# Binder substitutions against a DUF4267 domain-containing protein

The target is a DUF4267 domain-containing protein from Aspergillaceae.

Target sequence: MSDSNHLTYLPYILDAATCAIGSLLIYSGVKGTFIDPLAWAKGFGLPTATPENVVLFPSATGRNLGAGIFVWAMILLRERKVLGIFLMCWSWAGVADTKVLYAHPKGTNRAMHIRNTVLVLVLGPLLIQSSRS

Starting binder sequence: DEEDQEQQLELIIAVIELMNEFTPETAEKFRAALKKIFEPNGFSDDFFEGYAGPYIGSAKLFNEEMAKIESGEDDDDN

The predicted pose of the binder on its target:
């Protein structure tokens, strides 16, 4: 009985992490696409961003918005397996983001993006395993 | 299912250990924990290796970035 008490919170922790990721995707999508793409690009880790060289950045954050809406839709529909598979696939966006920051000579926030990528990479399989019950 | 939750916890612990220190031992513990989740869900060995590689690479890069922070390289403004 006592040995399983720490596992009582695991489903709620996974749900909270998923909500956080979905909300971050929506927030970054709105900010980077519609509010202030330049400021968001600099905060992303591209301190040399200018209006001229940030032209494609809203395309990336627009995709984040779509992904975040999908994550929340799957949370609300209680489709954990689909969501887990999606997050496994979406983790490649984090890999791509990391690649961009290392290709950029003045890239910043690398540790944060790697951490977030790892969280998504791990969360996907955890949700798939959780969907078996 | 208690067995499934124990496998999930094993993976979480393995990730924490790997993110704290990148060694052959922490990398193998992660691979083993992840494989236990992949096998009963029908993922092929080839798919598993393709998924695990980017994670291991990311964990290595994370440890390298944290080592820079601990040495003060990222805190040095000039």
């Amino acid at each position: 009985m006592s040995d399983s008490n720490h596992l009582t919170y695991l489903p709620y922790i996974l749900d909270a992490a998923t909500c956080a990721i979905g909300s971050l995707l929506i927030y970054s999508g709105v900010k980077g696409t519609f509010i202030d793409p330049l400021a968001w690009a600099k905060g992303f880790g591209l301190p040399t961003a200018t209006p001229e060289n940030v032209v494609l950045f809203p395309s990336a954050t627009g995709r984040n918005l779509g992904a975040g809406i999908f994550v929340w839709a799957m949370i609300l529909l209680r489709e954990r397996k689909v969501l887990g598979i999606f997050l496994m696939c979406w983790s490649w966006a984090g890999v791509a983001d990391t690649k961009v920051l290392y290709a950029h000579p003045k890239g910043t926030n690398r540790a944060m993006h790697i951490r977030n990528t790892v969280l998504v990479l791990v969360l996907g399989p955890l949700l798939i395993q959780s969907s078996r019950s | 299912d208690e067995e499934d939750q124990e496998q999930q916890l094993e993976l979480i612990i393995a990730v924490i250990e790997l993110m704290n220190e990148f060694t052959p031992e922490t990398a193998e513990k992660f691979r083993a924990a992840l494989k236990k989740i992949f096998e009963p869900n029908g993922f092929s060995d080839d798919f598993f290796e393709g998924y695990a590689g980017p994670y291991i690479g990311s964990a290595k890069l994370f440890n390298e970035e944290m080592a820079k922070i601990e040495s003060g390289e990222d805190d040095d403004d000039n």

All structures and binding outcomes here are computed predictions, with no experimental measurements behind them.

## Helix 1 and the ends of the interface

With Q to K at position 5, does the binder become less sticky toward the target?

Result: No, it is predicted to be about equally sticky. In the binder's helix 1, Q5 only grazes target L7, L10 and P11, whereas lysine lies against them. Lysine's long hydrocarbon stem can suit such nonpolar neighbors, but the closer contact brings no clear benefit. The starting design remains the baseline, the best design so far and the one each variant is built on and compared with.

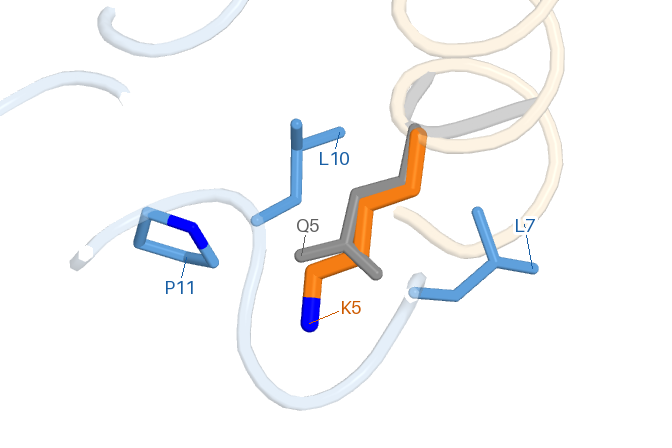
Q to K at binder position 5, with the old side chain in gray, the new one in orange, and target L7, L10 and P11 in blue. Dashes in these pictures mark polar contacts in a single prediction; the text follows the consensus of the predictions, so the two can differ.

Do E to Q at position 6 and Q to M at position 7 together affect binding?

Result: They don't appear to, as predicted binding stays about level. Binder position 6 only brushes target L7 with either residue. Binder Q7 hydrogen-bonds to target Q129, while methionine hardly reaches it, which suggests that this bond is dispensable here. Neither substitution is kept.

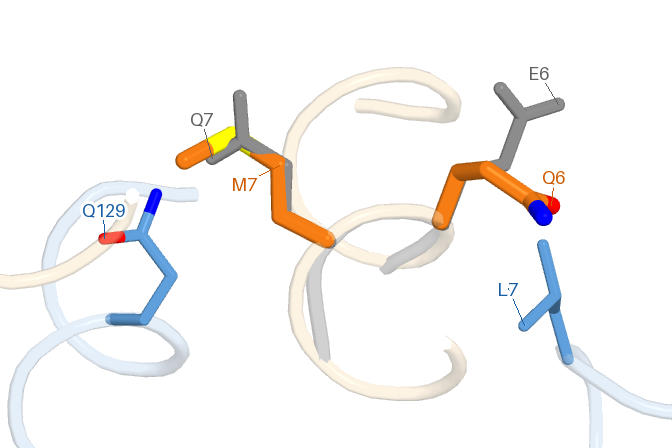
E to Q at binder position 6 and Q to M at position 7, near target L7 and Q129.

What would you expect from E to F at position 65?

Result: Weaker binding is expected. In helix 3, binder E65 hydrogen-bonds to target Y102 and rests against Y102, R110 and A111. Phenylalanine has no side-chain group to make that bond and no negative charge to complement the arginine. This may explain the decline, though the variant cannot be placed reliably on the target. The baseline keeps E65.

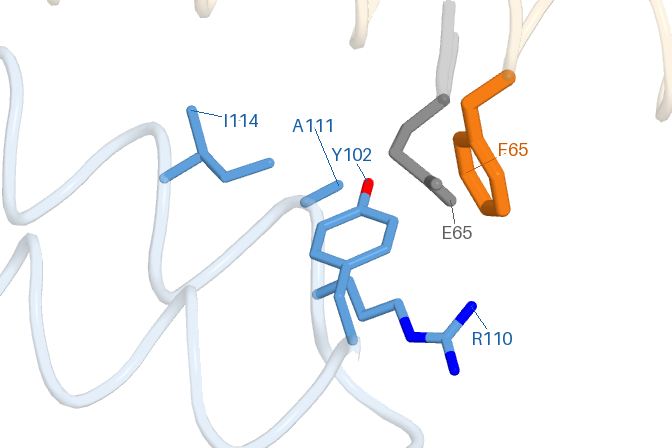
E to F at binder position 65, laid onto the baseline's pose beside target Y102, R110, A111 and I114.

How would Q to W at position 8 change the binder's engagement with the target?

Result: It weakens predicted engagement. Binder Q8 sits among target L10, L126 and Q129 and hydrogen-bonds to the backbone of L126. The tryptophan variant's placement is uncertain, but a rigid double ring may be too bulky for a space that holds a slim, flexible chain. Q8 stays.

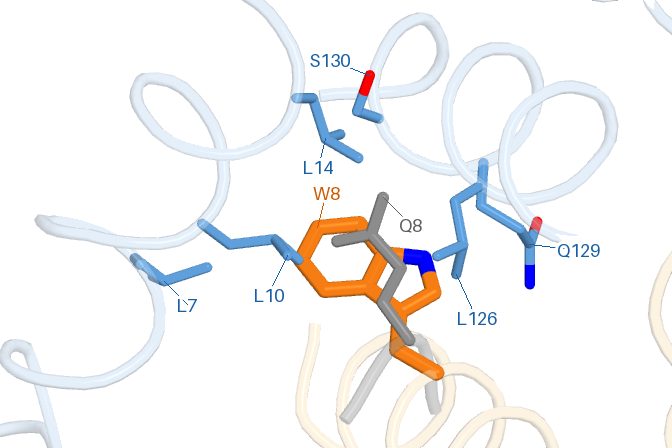
Q to W at binder position 8, among target L7, L10, L14, L126, Q129 and S130.

Do M to W at position 19 and N to R at position 41 damage binding?

Result: They do; predicted binding suffers. Binder M19 lies against target V118, while binder N41, in helix 2, touches target I128 and R132 and hydrogen-bonds to Q129. Both replacements are larger, and arginine could bring positive charge close to target R132. The variant has no dependable bound arrangement, and neither substitution can be blamed alone. Both are dropped.

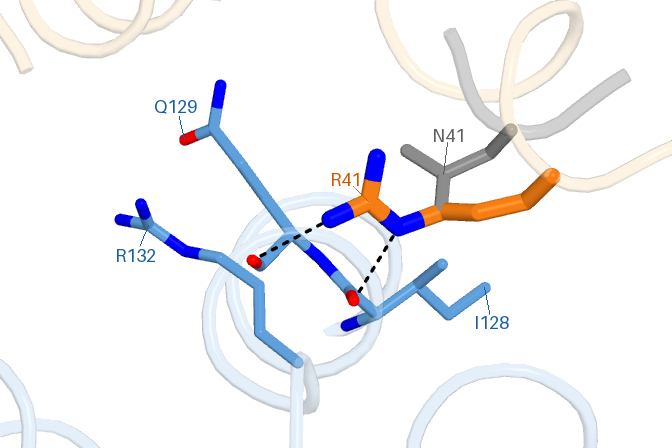
N to R at binder position 41, near target I128, Q129 and R132.

## Helix 3 and the surface around target I114

With S to L at position 58, does the binder become less sticky?

Result: No, it is predicted to become much stickier. The binder's small, polar S58 scarcely reaches target I114, T117 and V118. Leucine fits against target T98, I114 and T117, probably filling an underused space and burying nonpolar surface.

Elsewhere, binder Q5 gains a hydrogen bond to the backbone of target L7, and binder Q8 gains one to target S130. Binder D4 loses its hydrogen bond to target Q129, and binder Y51 loses contact with target P125. This variant becomes the baseline.

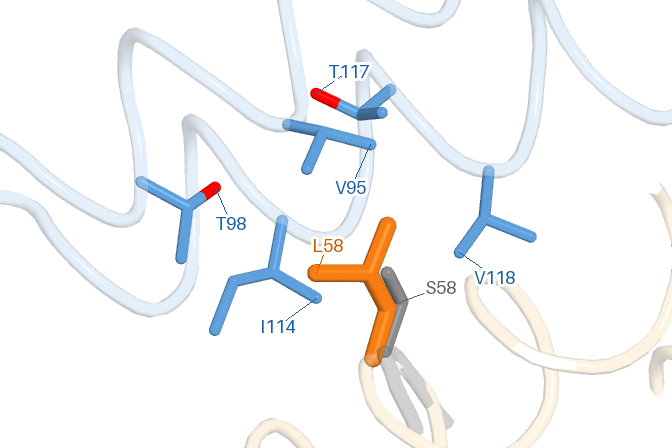
S to L at binder position 58, facing target V95, T98, I114, T117 and V118.

Does L to M at position 58 affect how the binder binds?

Result: It doesn't appear to; computed binding is about the same. Methionine keeps leucine's contacts with target T98, I114 and T117 and also reaches V95. The site seems to accept either nonpolar chain of roughly this size, without rewarding the extra reach. L58 stays.

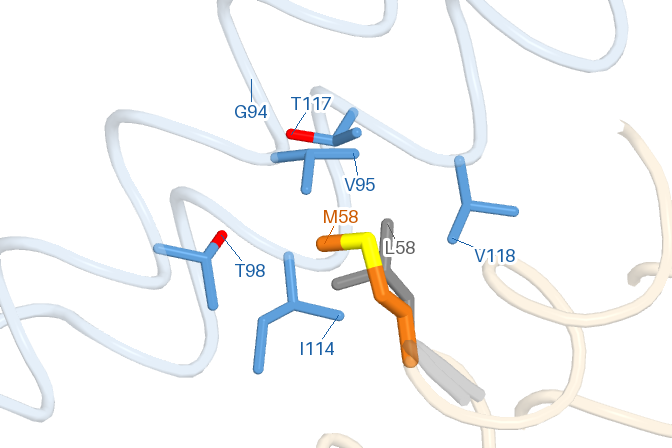
L to M at binder position 58, facing target G94, V95, T98, I114, T117 and V118.

What would you expect if F to V at position 62 were applied to the binder?

Result: Much weaker binding is expected. One helical turn from position 58, binder F62 covers target A111, I114 and R115. Valine is probably too short to replace that broad ring, and its branching near the backbone is less favorable in a helix. Its actual contacts are unclear because the variant cannot be positioned with confidence. The baseline keeps F62.

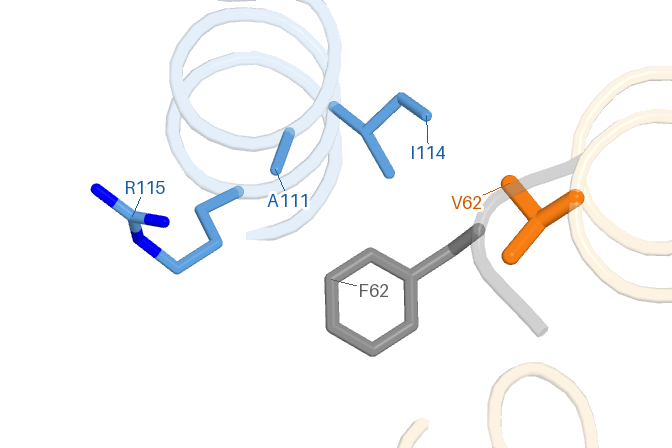
F to V at binder position 62, beside target A111, I114 and R115.

## Along the target's C-terminal helix

How would Q to M at position 8 change engagement with the target?

Result: It leaves predicted engagement about unchanged. Methionine gives up glutamine's hydrogen bonds to target S130 and the L126 backbone, but nestles among L10, L126, Q129 and S130. Binder Q5 also loses its bond to the target L7 backbone and its contact with L10. Since methionine is tolerated and tryptophan is not, fit may matter more here than hydrogen bonding. Q8 is retained.

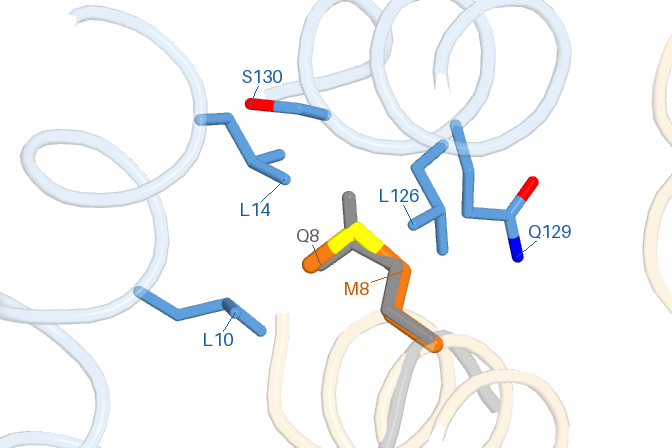
Q to M at binder position 8, among target L10, L14, L126, Q129 and S130.

Does V to A at position 15 damage binding?

Result: It does; modelled binding suffers. Binder V15 presses against target V122, whereas alanine only skims V118 and V122, and the binder shifts. Binder L18 and M19 pick up target V118 and R115, respectively, and binder Q8 moves a hydrogen bond from the target L126 backbone to Q129. Binder Q5 loses its bond to target L7 and its contact with L10. The rearrangement apparently fails to make up for the missing nonpolar bulk, and V15 stays.

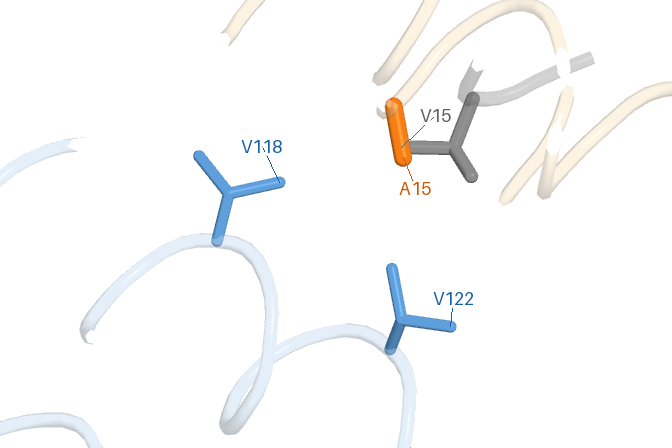
V to A at binder position 15, opposite target V118 and V122.

With V to F at position 15 and P to D at position 40, does the binder become less sticky?

Result: No, it is predicted to become stickier. Phenylalanine extends valine's contact with target V122 to V118 and L119. Binder position 40 keeps its backbone hydrogen bond to target R132, and aspartate may suit both helix 2 and that positive neighbor better than proline does.

Binder F30 now meets target V122, and binder L58 meets target V118. Binder Q8 touches target S130 instead of hydrogen-bonding to it, binder Q5 loses its bond to target L7, and binder N41 leaves target R132. Either substitution could supply the gain, and both enter the baseline.

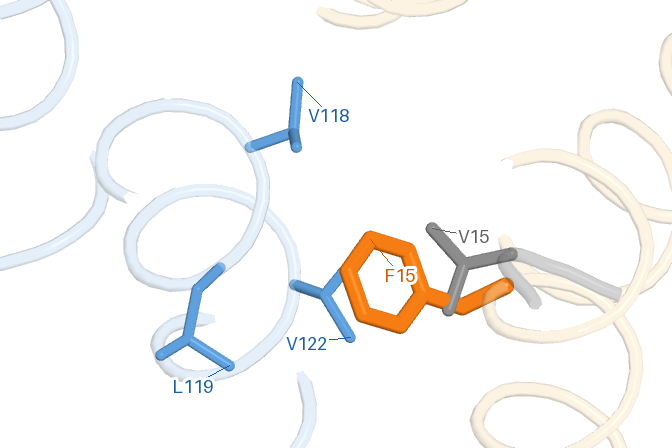
V to F at binder position 15, opposite target V118, L119 and V122.

Do D to A at position 40 and E to D at position 65 affect binding?

Result: They seem to: predicted binding weakens. Alanine preserves the backbone hydrogen bond to target R132. Binder D65 still hydrogen-bonds to target Y102 but lacks glutamate's close fit against Y102, R110 and A111, and binder Q8 loses touch with target S130. The shorter acid is a plausible cause, although removing the charge at position 40 could also contribute. Neither substitution is kept.

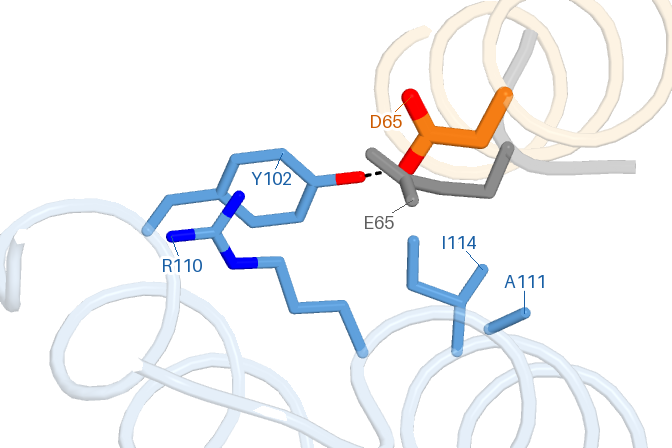
E to D at binder position 65, beside target Y102, R110, A111 and I114.

What would you expect from L to I at position 11 together with L to K at position 61?

Result: Expect much weaker binding, probably. Binder L11 spans target V122 and L126, while isoleucine, branched closer to the backbone, holds only L126. Binder K61 leans on target Y102 as leucine does, but adds positive charge in the region of target R110. Binder D4 also loses its salt bridge to target R132 and its contact with Q129, and binder Q5 leaves target L10. Shape, charge or both may be responsible. The baseline is unchanged.

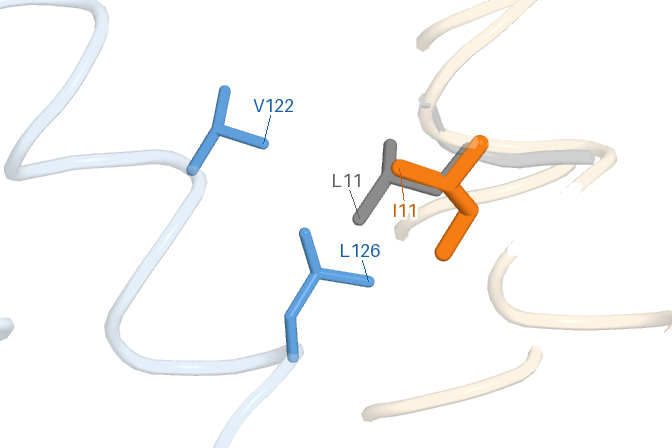
L to I at binder position 11, opposite target V122 and L126.

## The surface around target L121 and P125

How would F to V at position 15 and P to L at position 54 change engagement?

Result: They strengthen predicted engagement. Binder P54 touches only target W92, while leucine also reaches V95 and L121. Restoring valine narrows binder position 15 to target V122 alone. Binder Y51 regains target P125, while binder F30 and L58 lose target V122 and T98, respectively. Broader nonpolar contact and the removal of a proline from helix 3 could explain the gain, but leucine is not tested separately. The pair is carried forward.

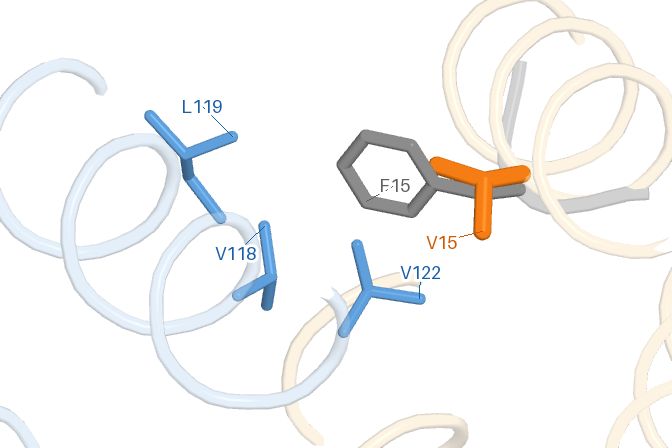
F to V at binder position 15, opposite target V118, L119 and V122.

Do Q to L at position 7 and Y to I at position 51 damage binding?

Result: They do; computed binding suffers. Binder Y51 lies across target M88, L121 and P125 and hydrogen-bonds to the L121 backbone, whereas isoleucine makes no consistent contact. Leucine at binder position 7 gives up the hydrogen bond to target Q129. Binder F43 and F47 also lose target M88, and binder Y55 loses target V118.

Binder D40 gains a salt bridge to target R132, and binder Y55 bonds to the target L121 backbone, but these apparently do not compensate. Losing Y51 is the likelier cause, since an earlier variant tolerates losing the Q7 bond, though the pairing leaves this unproven. Both substitutions are dropped.

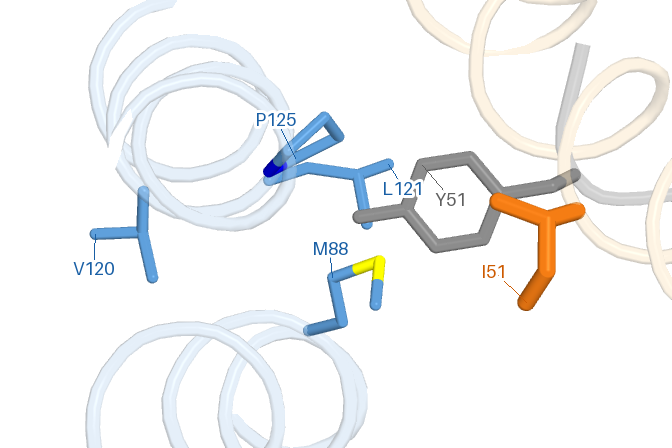
Y to I at binder position 51, near target M88, V120, L121 and P125.

With D to M at position 1 and I to T at position 37, does the binder become less sticky?

Result: Yes, it is predicted to be far less sticky. Binder position 1 only grazes target S133 either way, and binder T37 touches target P125 and Q129 just as isoleucine does. Target Q129 does lose its contact with binder D4 and its hydrogen bond with binder Q7. Polar threonine may be a poorer partner for the proline ring, but the contacts do not explain so large a decline. The baseline stands.

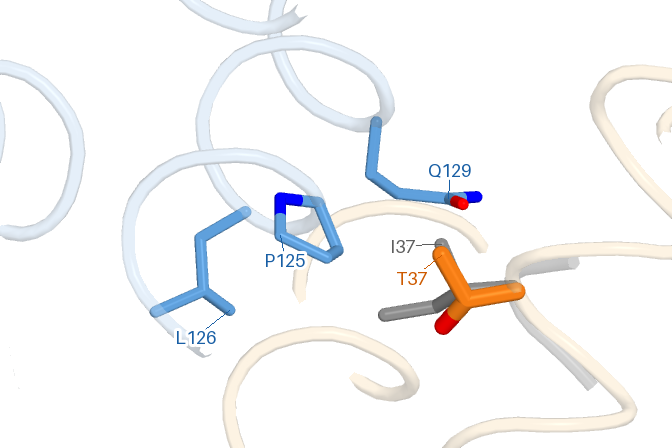
I to T at binder position 37, beside target P125, L126 and Q129.

Does Y to A at position 55 affect how the binder binds?

Result: It seems to: predicted binding improves. Binder Y55 rests on target V118, L121 and V122, while alanine only brushes V118 and L121. Binder M19 gains contact with target R115, and binder F30 with target V122. Binder Q8 loses its bond to the target L126 backbone, and binder L58 and L61 lose target V118 and Y102, respectively. The contacts alone do not explain the gain, though removing the ring may relieve crowding. A55 enters the baseline.

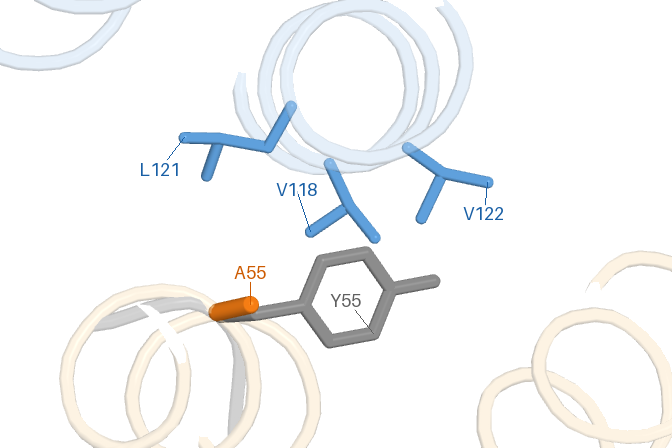
Y to A at binder position 55, opposite target V118, L121 and V122.

## The interface as a whole

The best design overall carries P to D at position 40, P to L at position 54, Y to A at position 55 and S to L at position 58. It is predicted to bind far better than the starting design, and its interface is modelled with confidence.

Final binder sequence: DEEDQEQQLELIIAVIELMNEFTPETAEKFRAALKKIFEDNGFSDDFFEGYAGLAIGLAKLFNEEMAKIESGEDDDDN

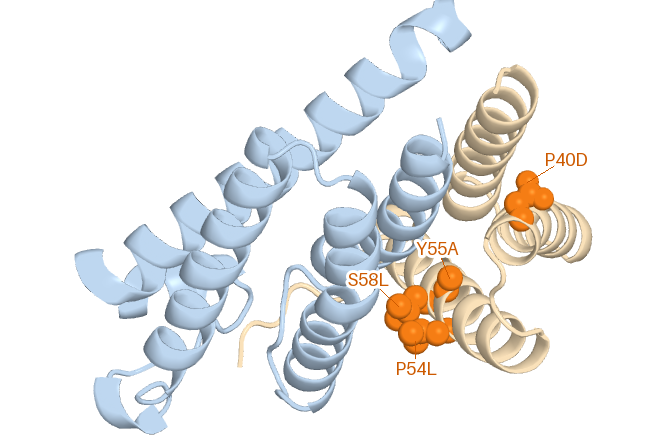
The final complex, with the target in pale blue, the binder in pale orange, and side chains that differ from the start as orange spheres.

The predictions favor a binder that covers the target's nonpolar helical surface with side chains sized to each site. The clearest preferences are leucine or methionine at binder position 58 and phenylalanine at 62, both beside target I114. Position 15 favors more bulk than alanine against target V122, whereas position 55 favors alanine over tyrosine. Paired substitutions suggest, less firmly, keeping binder L11, I37, Y51 and L54 along the target stretch from L121 to L126.

Toward the ends of the interface, the predictions favor glutamate at binder position 65, beside target Y102 and R110, and flexible glutamine or methionine at position 8. Aspartate at 40 may suit target R132, while positions 5, 6 and 7 tolerate some change. The predictions argue against large rings at positions 8 and 65, against shrinking binder F62 or V15, and against assuming that added contact always improves predicted binding.